A proline sits in a loop between a lysine and a phenylalanine, at one side of the binding site on a response regulator receiver protein from Desulfobacca acetoxidans. Nearby lie acidic loop residues and a helix bearing both hydrophobic and acidic side chains. An 81-residue minibinder covers this surface with its first and third helices.

Target: MPETIVIIDDEPDLLDLLKLILTEKTDYTILTTTDPKQALDWHREHHADVFISDLRMPQMEGIELLKLVKDLDPDTPFIIMTAFGTIESAVEAMRQGAFDYITKPFRKEQILMTINKAFNQRRKSQARA

Starting design: SFARRVQQLIDIYEIVRRYLPPAEFREVLREAQAENAEALREYGGPQGGETPREHFLRLFRMFIRALRRALRRFIERRKQQ

Folding the sequences together gives this model.
Amino acid sequence: MPETIVIIDDEPDLLDLLKLILTEKTDYTILTTTDPKQALDWHREHHADVFISDLRMPQMEGIELLKLVKDLDPDTPFIIMTAFGTIESAVEAMRQGAFDYITKPFRKEQILMTINKAFNQRRKSQARA
Amino acid sequence: SFARRVQQLIDIYEIVRRYLPPAEFREVLREAQAENAEALREYGGPQGGETPREHFLRLFRMFIRALRRALRRFIERRKQQ
């Protein structure tokens, strides 16, 4: 069962770039979508291991998505990916249970380190079950 | 909004720039610029009904897509070594 990251952002060109970069640097399964409802459907069907999401999306705010993901599986690390001008929203998401945040633009080392920490936490949470 | 869309494209450019050492980024950028120059000759003029802001965003997105394609080619060449 491959470890899976779901990435949600309303900018499809960013999603295409992230898929390229993360596929080069990791063996994780990378699922990308601009649609938070599709991300939730994947989570219901396949229990994704890590979520990375922008906060500002026209269909659903990222904090709402965070709550829905946690309702389905409280042990799913949810990483916020945020632009510089939305740091206050990232802090609020952390108060609501987000695992961590990444600011755009990021370096590959930052995103890889954050992803690794999230998978370590996910594995620890699932080992106690 | 226009400012939000411009910032998203700038962020994508900066992620690519920071992904590679400077000499390798310059190589990828040159390839992207060459591809984009060709595309601009065919598609770079304003389209009917397009505002100046929409025209700018379309051109910027064309460049960003060329940059991503050049990065993909660079990564694929590196894997063949």

All structures here are computed, and each outcome comes from comparing modelled interfaces rather than from measurement. Every mutant is made from, and compared with, the current lead, which at first is the starting design.

## Mutant 1: I75K

The binder's I75, in helix 3, rests against the target's L20 and E24. What does a lysine do here?

Result: The mutant is a far poorer predicted binder, with no reliable bound structure. Lysine might pair with E24, but putting a charge against L20 probably costs more.

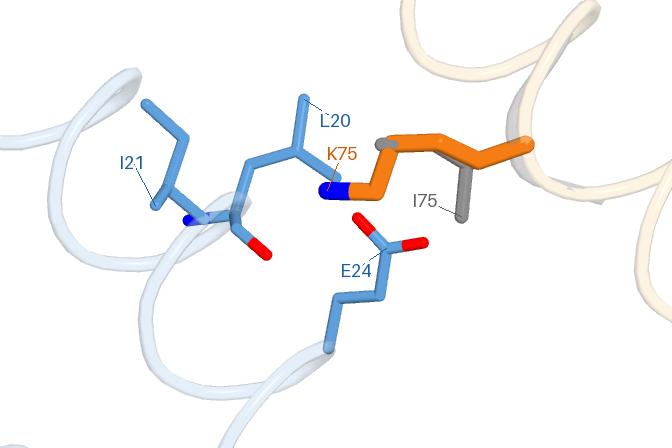
I75K laid onto the lead's pose near the target's L20, I21 and E24, with the old side chain gray, the new one orange and target residues blue. Throughout, dashed lines are the polar contacts of just the one model drawn; the description keeps to bonds found in a majority of the models.

## Mutant 2: R65K

R65, in binder helix 3, lies against the target's D13 and forms a salt bridge with it. Can lysine stand in?

Result: R65K is a poorer predicted binder. Both the packing and the salt bridge survive, so the contacts do not explain the drop. Arginine's broader charged group may suit the aspartate better.

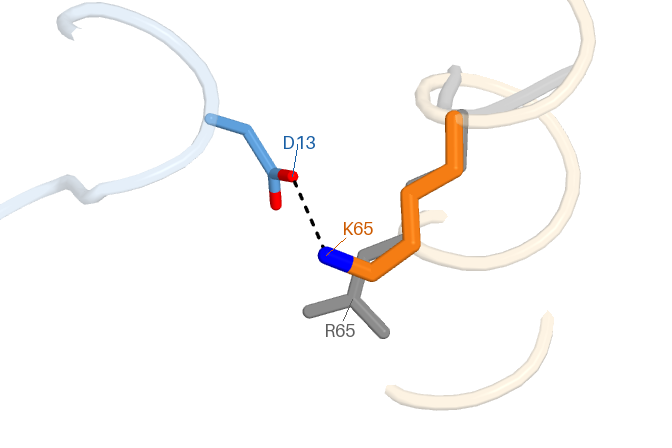
R65K beside the target's D13.

## Mutant 3: I15M and R61Y

In binder helix 1, I15 packs against the target's L17, P105 and F106. In helix 3, R61 forms salt bridges with the target's E11 and D13. How do the swaps fare together?

Result: They make a much poorer predicted binder that has no dependable pose. One reshapes a hydrophobic contact and the other removes a charge, and this mutant cannot separate their effects.

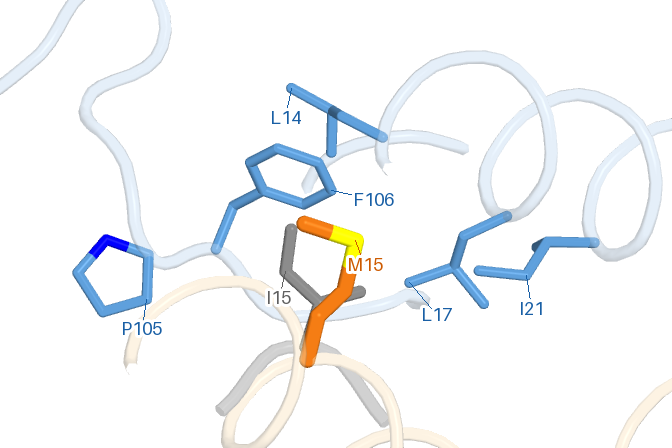
I15M among the target's L14, L17, I21, P105 and F106.

## Mutant 4: I15W

What if tryptophan alone replaces the binder's I15, against the target's L17, P105 and F106?

Result: Again the predicted binder is far poorer, and its placement is uncertain. Tryptophan is hydrophobic too, but its rigid rings probably do not fit the space that isoleucine fills.

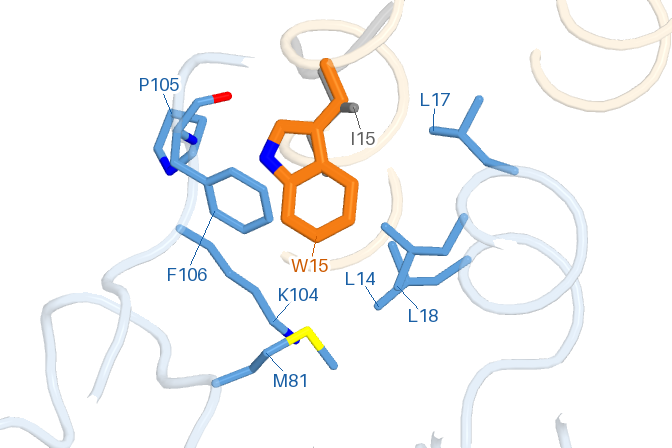
I15W with the target's L14, L17, K104, P105 and F106.

## Mutant 5: I12T

The binder's I12, in helix 1, touches the target's E11, D13 and L14. How does the smaller, polar threonine compare?

Result: It gives a poorer predicted binder. T12 trades those contacts for the target's L17. Elsewhere the binder's I64 meets D13 and its K79 pairs with E24, while its Y19 loses a hydrogen bond to E24. The shorter side chain seems to let the interface shift.

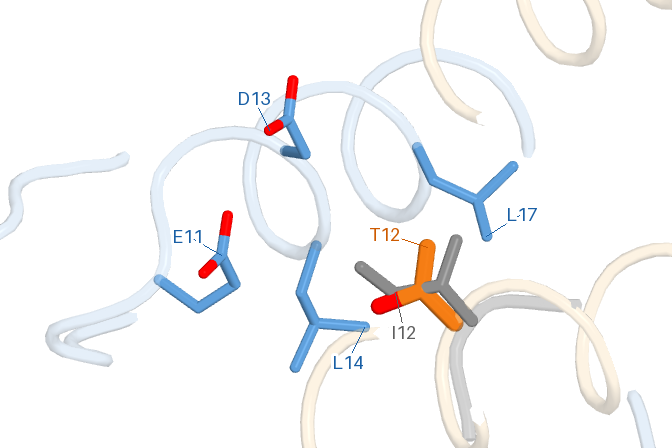
I12T near the target's E11, D13, L14 and L17.

## Mutant 6: Q8K and D11K

In binder helix 1, Q8 hydrogen bonds to the target's D10 and rests on E11, while D11 lies against the target's K104. What follows when both become lysine?

Result: This is a much poorer predicted binder, without a trustworthy pose. A lysine at 11 could repel the target's K104, but neither swap is tested alone.

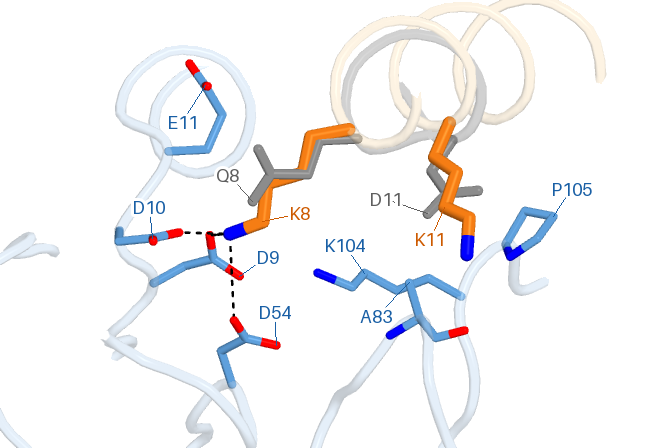
Q8K and D11K near the target's D10, E11, D54, K104 and P105.

## Mutant 7: V16Y and Y19S

Further along binder helix 1, V16 touches the target's L17. Y19 packs against the target's I21, K25 and K108, hydrogen bonds to E24, and makes a backbone hydrogen bond with K108. What happens when 16 grows and 19 shrinks?

Result: The pair yields a far poorer predicted binder, with no convincing complex. Crowding at L17, lost packing at I21, or both could be responsible.

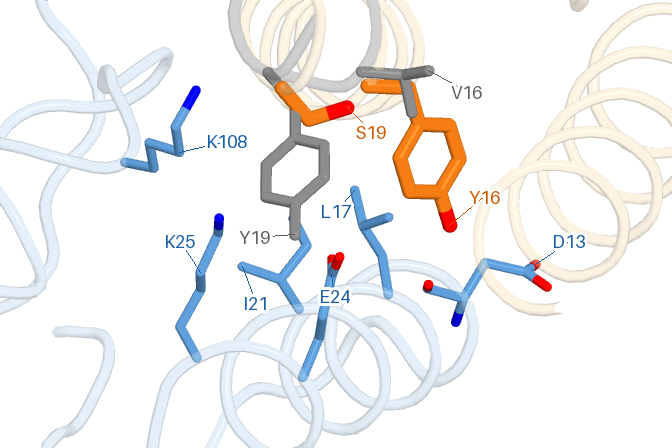
V16Y and Y19S laid onto the lead's pose near the target's L17, I21, E24, K25 and K108.

## Mutant 8: Y19F

The binder's Y19 sets its ring against the target's I21, K25 and K108 and its hydroxyl toward E24. What does removing just the hydroxyl do?

Result: Y19F is a poorer predicted binder. The packing and the backbone bond to K108 remain, but the hydrogen bond to E24 goes, suggesting that the hydroxyl contributes.

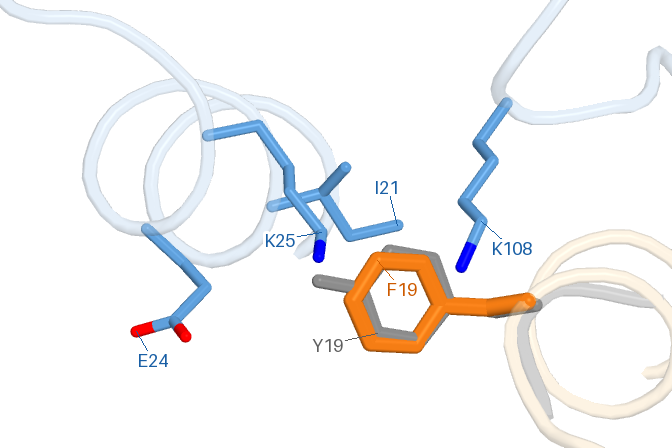
Y19F with the target's I21, E24, K25 and K108.

## Mutant 9: Q8M

The binder's Q8 hydrogen bonds to the target's D10 and touches E11. How does methionine, similar in length but nonpolar, perform?

Result: A poorer predicted binder emerges. M8 still touches E11 but cannot hydrogen bond to D10. The binder also loses salt bridges from R4 to D10 and from R78 to E24, along with I12's contact with E11. The glutamine may help hold the helix in register.

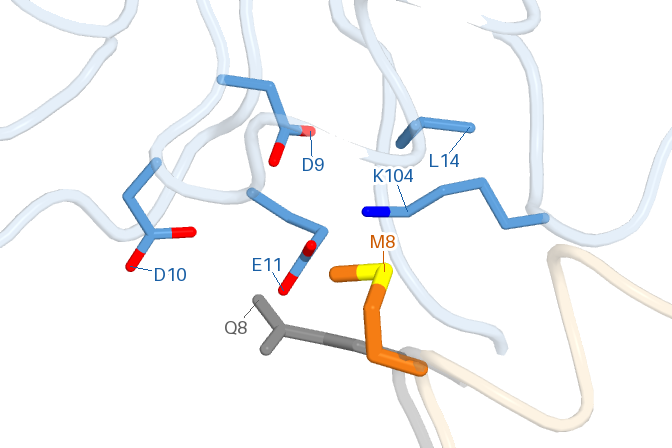
Q8M near the target's D9, D10, E11, L14 and K104.

## Mutant 10: D11P

The binder's D11 lies against the target's K104. What is the effect of proline at this point in helix 1?

Result: The mutant is a far poorer predicted binder and cannot be placed reliably. Proline lacks the backbone NH that a helix needs, so it probably distorts this one. That says little about aspartate itself.

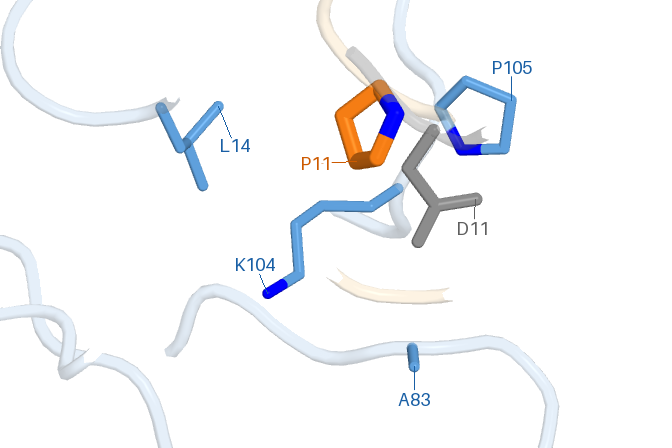
D11P laid onto the lead's pose near the target's L14, A83, K104 and P105.

## Mutant 11: R18F

R18, in binder helix 1, packs against the target's P105 and R107 and hydrogen bonds to the backbone of P105. How does phenylalanine compare?

Result: R18F is a better predicted binder and becomes the current lead. The hydrogen bond goes, but F18 keeps the packing, and the binder's D11 now touches P105 too. A nonpolar side chain probably suits this surface, and it removes a positive charge beside R107.

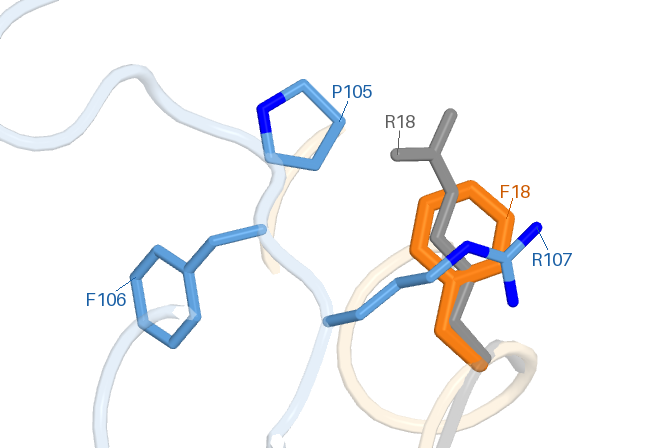
R18F beside the target's P105, F106 and R107.

## Mutant 12: F18L

The binder's F18 now rests on the target's P105 and R107. What changes with leucine?

Result: As a predicted binder it is about level with the current lead, so F18 stays. L18 touches only R107, and the binder's D11 also loses P105. Those P105 contacts seem dispensable, and hydrophobic character may matter more than a ring.

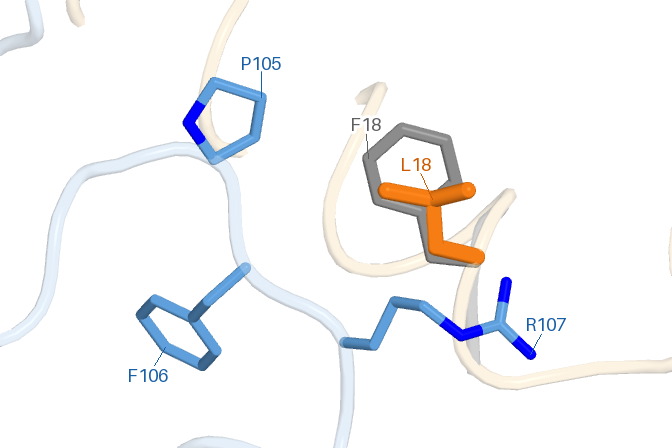
F18L beside the target's P105, F106 and R107.

## Mutant 13: R61Y

The binder's R61 forms salt bridges with the target's E11 and D13. What does tyrosine do without the accompanying I15M?

Result: Alone, it makes a far poorer predicted binder with no settled pose, probably because a neutral ring cannot replace the charge pairing. This swap could account for mutant 3, leaving the effect of I15M unknown.

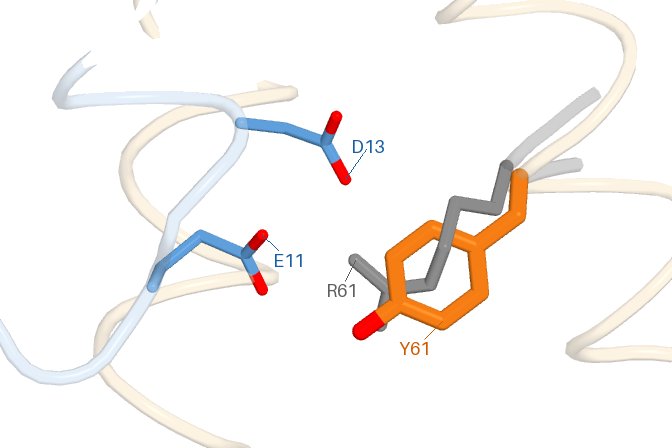
R61Y laid onto the lead's pose near the target's E11 and D13.

## Mutant 14: T51N

T51 lies in a binder loop and has no consistent contact with the target. What comes of asparagine there?

Result: The swap gives a better predicted binder and joins R18F in the current lead. N51 makes no lasting target contact either, so the interface does not explain the gain. An effect on the binder's own fold is possible.

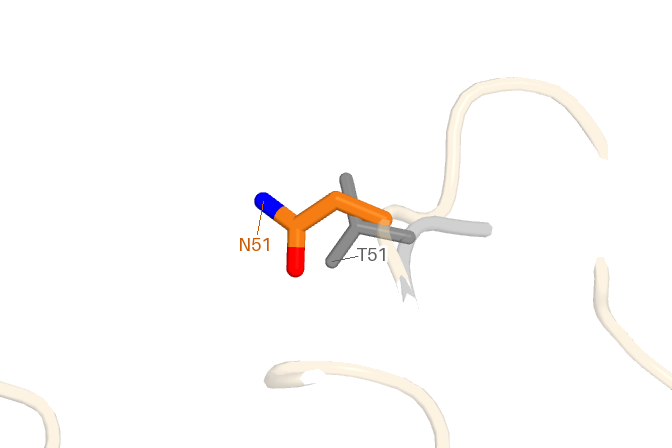
T51N, with no target residue close enough to be drawn.

## Mutant 15: F18Q and K79D

The binder's F18 packs against the target's P105 and R107, while K79, in helix 3, only grazes the target's E24. How do glutamine and aspartate fare in their places?

Result: Together they make a poorer predicted binder. Q18 touches only R107, and D79 puts a negative charge near E24. Lost hydrophobic character and charge repulsion are both plausible causes, but neither is isolated.

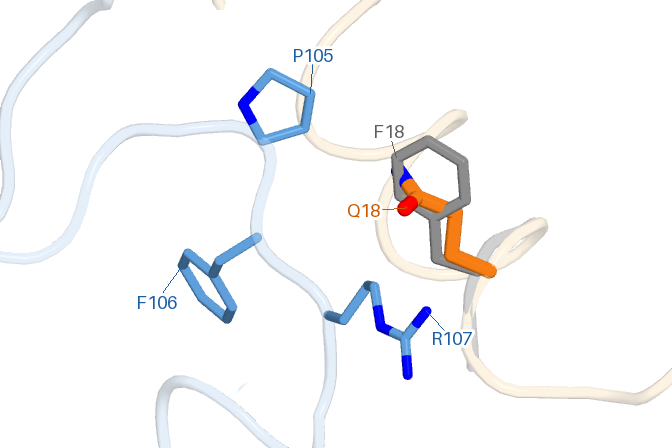
F18Q beside the target's P105, F106 and R107.

## Mutant 16: Y19I and R72M

The binder's Y19 packs against the target's I21, K25 and K108 and hydrogen bonds to E24 and K108. R72, in helix 3, lies on the target's L20. What if both become aliphatic and uncharged?

Result: The predicted binder is much poorer, and no credible pose is found. Isoleucine lacks tyrosine's ring and hydroxyl, which may matter given mutant 8, but R72M could share the blame.

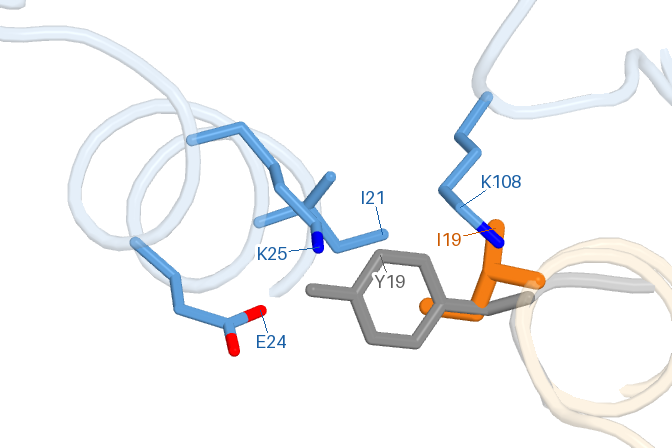
Y19I laid onto the lead's pose near the target's I21, E24, K25 and K108.

## Mutant 17: E14M and P21E

E14, in binder helix 1, touches the target's P105, while P21, in a binder loop, has no regular target contact. What do these swaps do together?

Result: The mutant is a better predicted binder, and both swaps enter the current lead. M14 still touches P105, and E21 makes no persistent contact. Methionine may suit the nonpolar proline better than glutamate does, but the gain cannot be assigned to either swap.

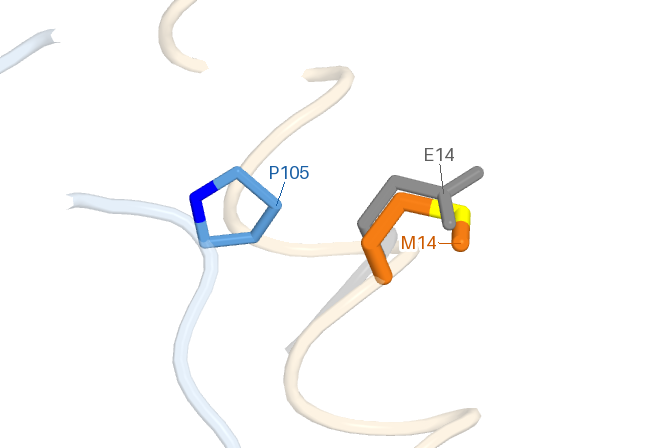
E14M beside the target's P105.

## Mutant 18: I12V

The binder's I12 contacts the target's E11, D13 and L14. How does valine, one carbon smaller, compare?

Result: I12V is a poorer predicted binder. V12 keeps L14 but trades E11 and D13 for L17. The binder's I64 meets D13, and its R78 loses both the salt bridge to E24 and its closeness to K25. Threonine causes a similar shift at 12, so size probably matters as well as polarity.

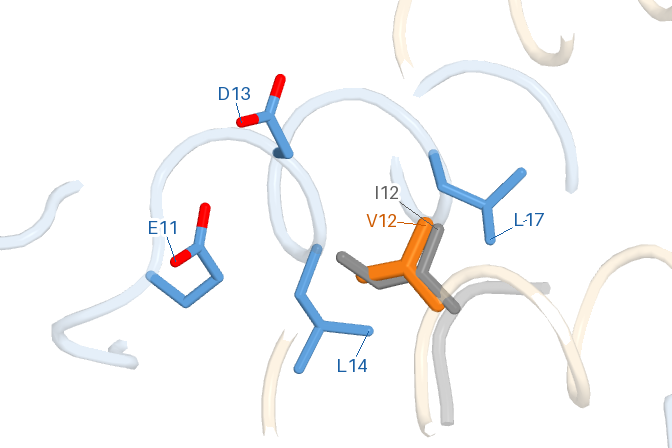
I12V near the target's E11, D13, L14 and L17.

## What this target wants

The best design overall is mutant 17, carrying E14M, R18F, P21E and T51N. It is a far better predicted binder than the start, and its interface is modelled with confidence.

Final design: SFARRVQQLIDIYMIVRFYLEPAEFREVLREAQAENAEALREYGGPQGGENPREHFLRLFRMFIRALRRALRRFIERRKQQ

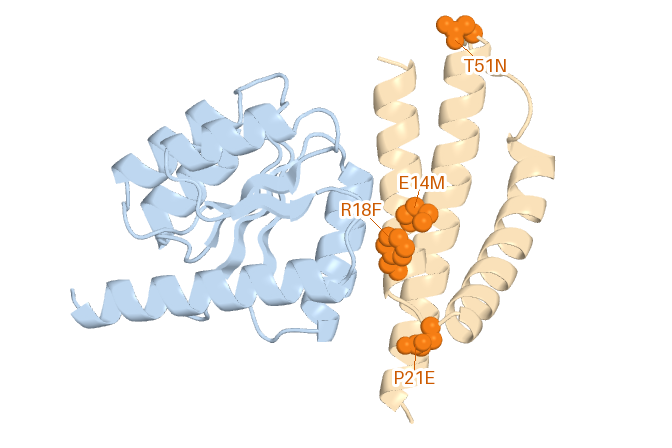
The final complex, with the target pale blue, the binder pale orange and the side chains that differ from the start as orange spheres.

The predictions favor closely fitted hydrophobic side chains over the target's L14, L17, L20 and F106: isoleucine at binder positions 12, 15 and 75. Beside the target's P105 and R107, they favor phenylalanine or leucine at 18. Methionine at 14 is supported only together with glutamate at 21, and asparagine at 51 helps for reasons the contacts do not show.

Toward the target's acidic residues, the predictions favor glutamine at 8 for D10 and arginine at 61 and 65 for E11 and D13. At 19 they prefer tyrosine to phenylalanine, although its hydrogen bond to E24 is absent from the final model. The binder's R4, R5, R68, R78 and K79 also form salt bridges in that model, but none is tested alone.

The predictions argue against shrinking 12, putting tryptophan at 15, charging 75, breaking helix 1 with proline, or giving up the polar groups that face the target's acids.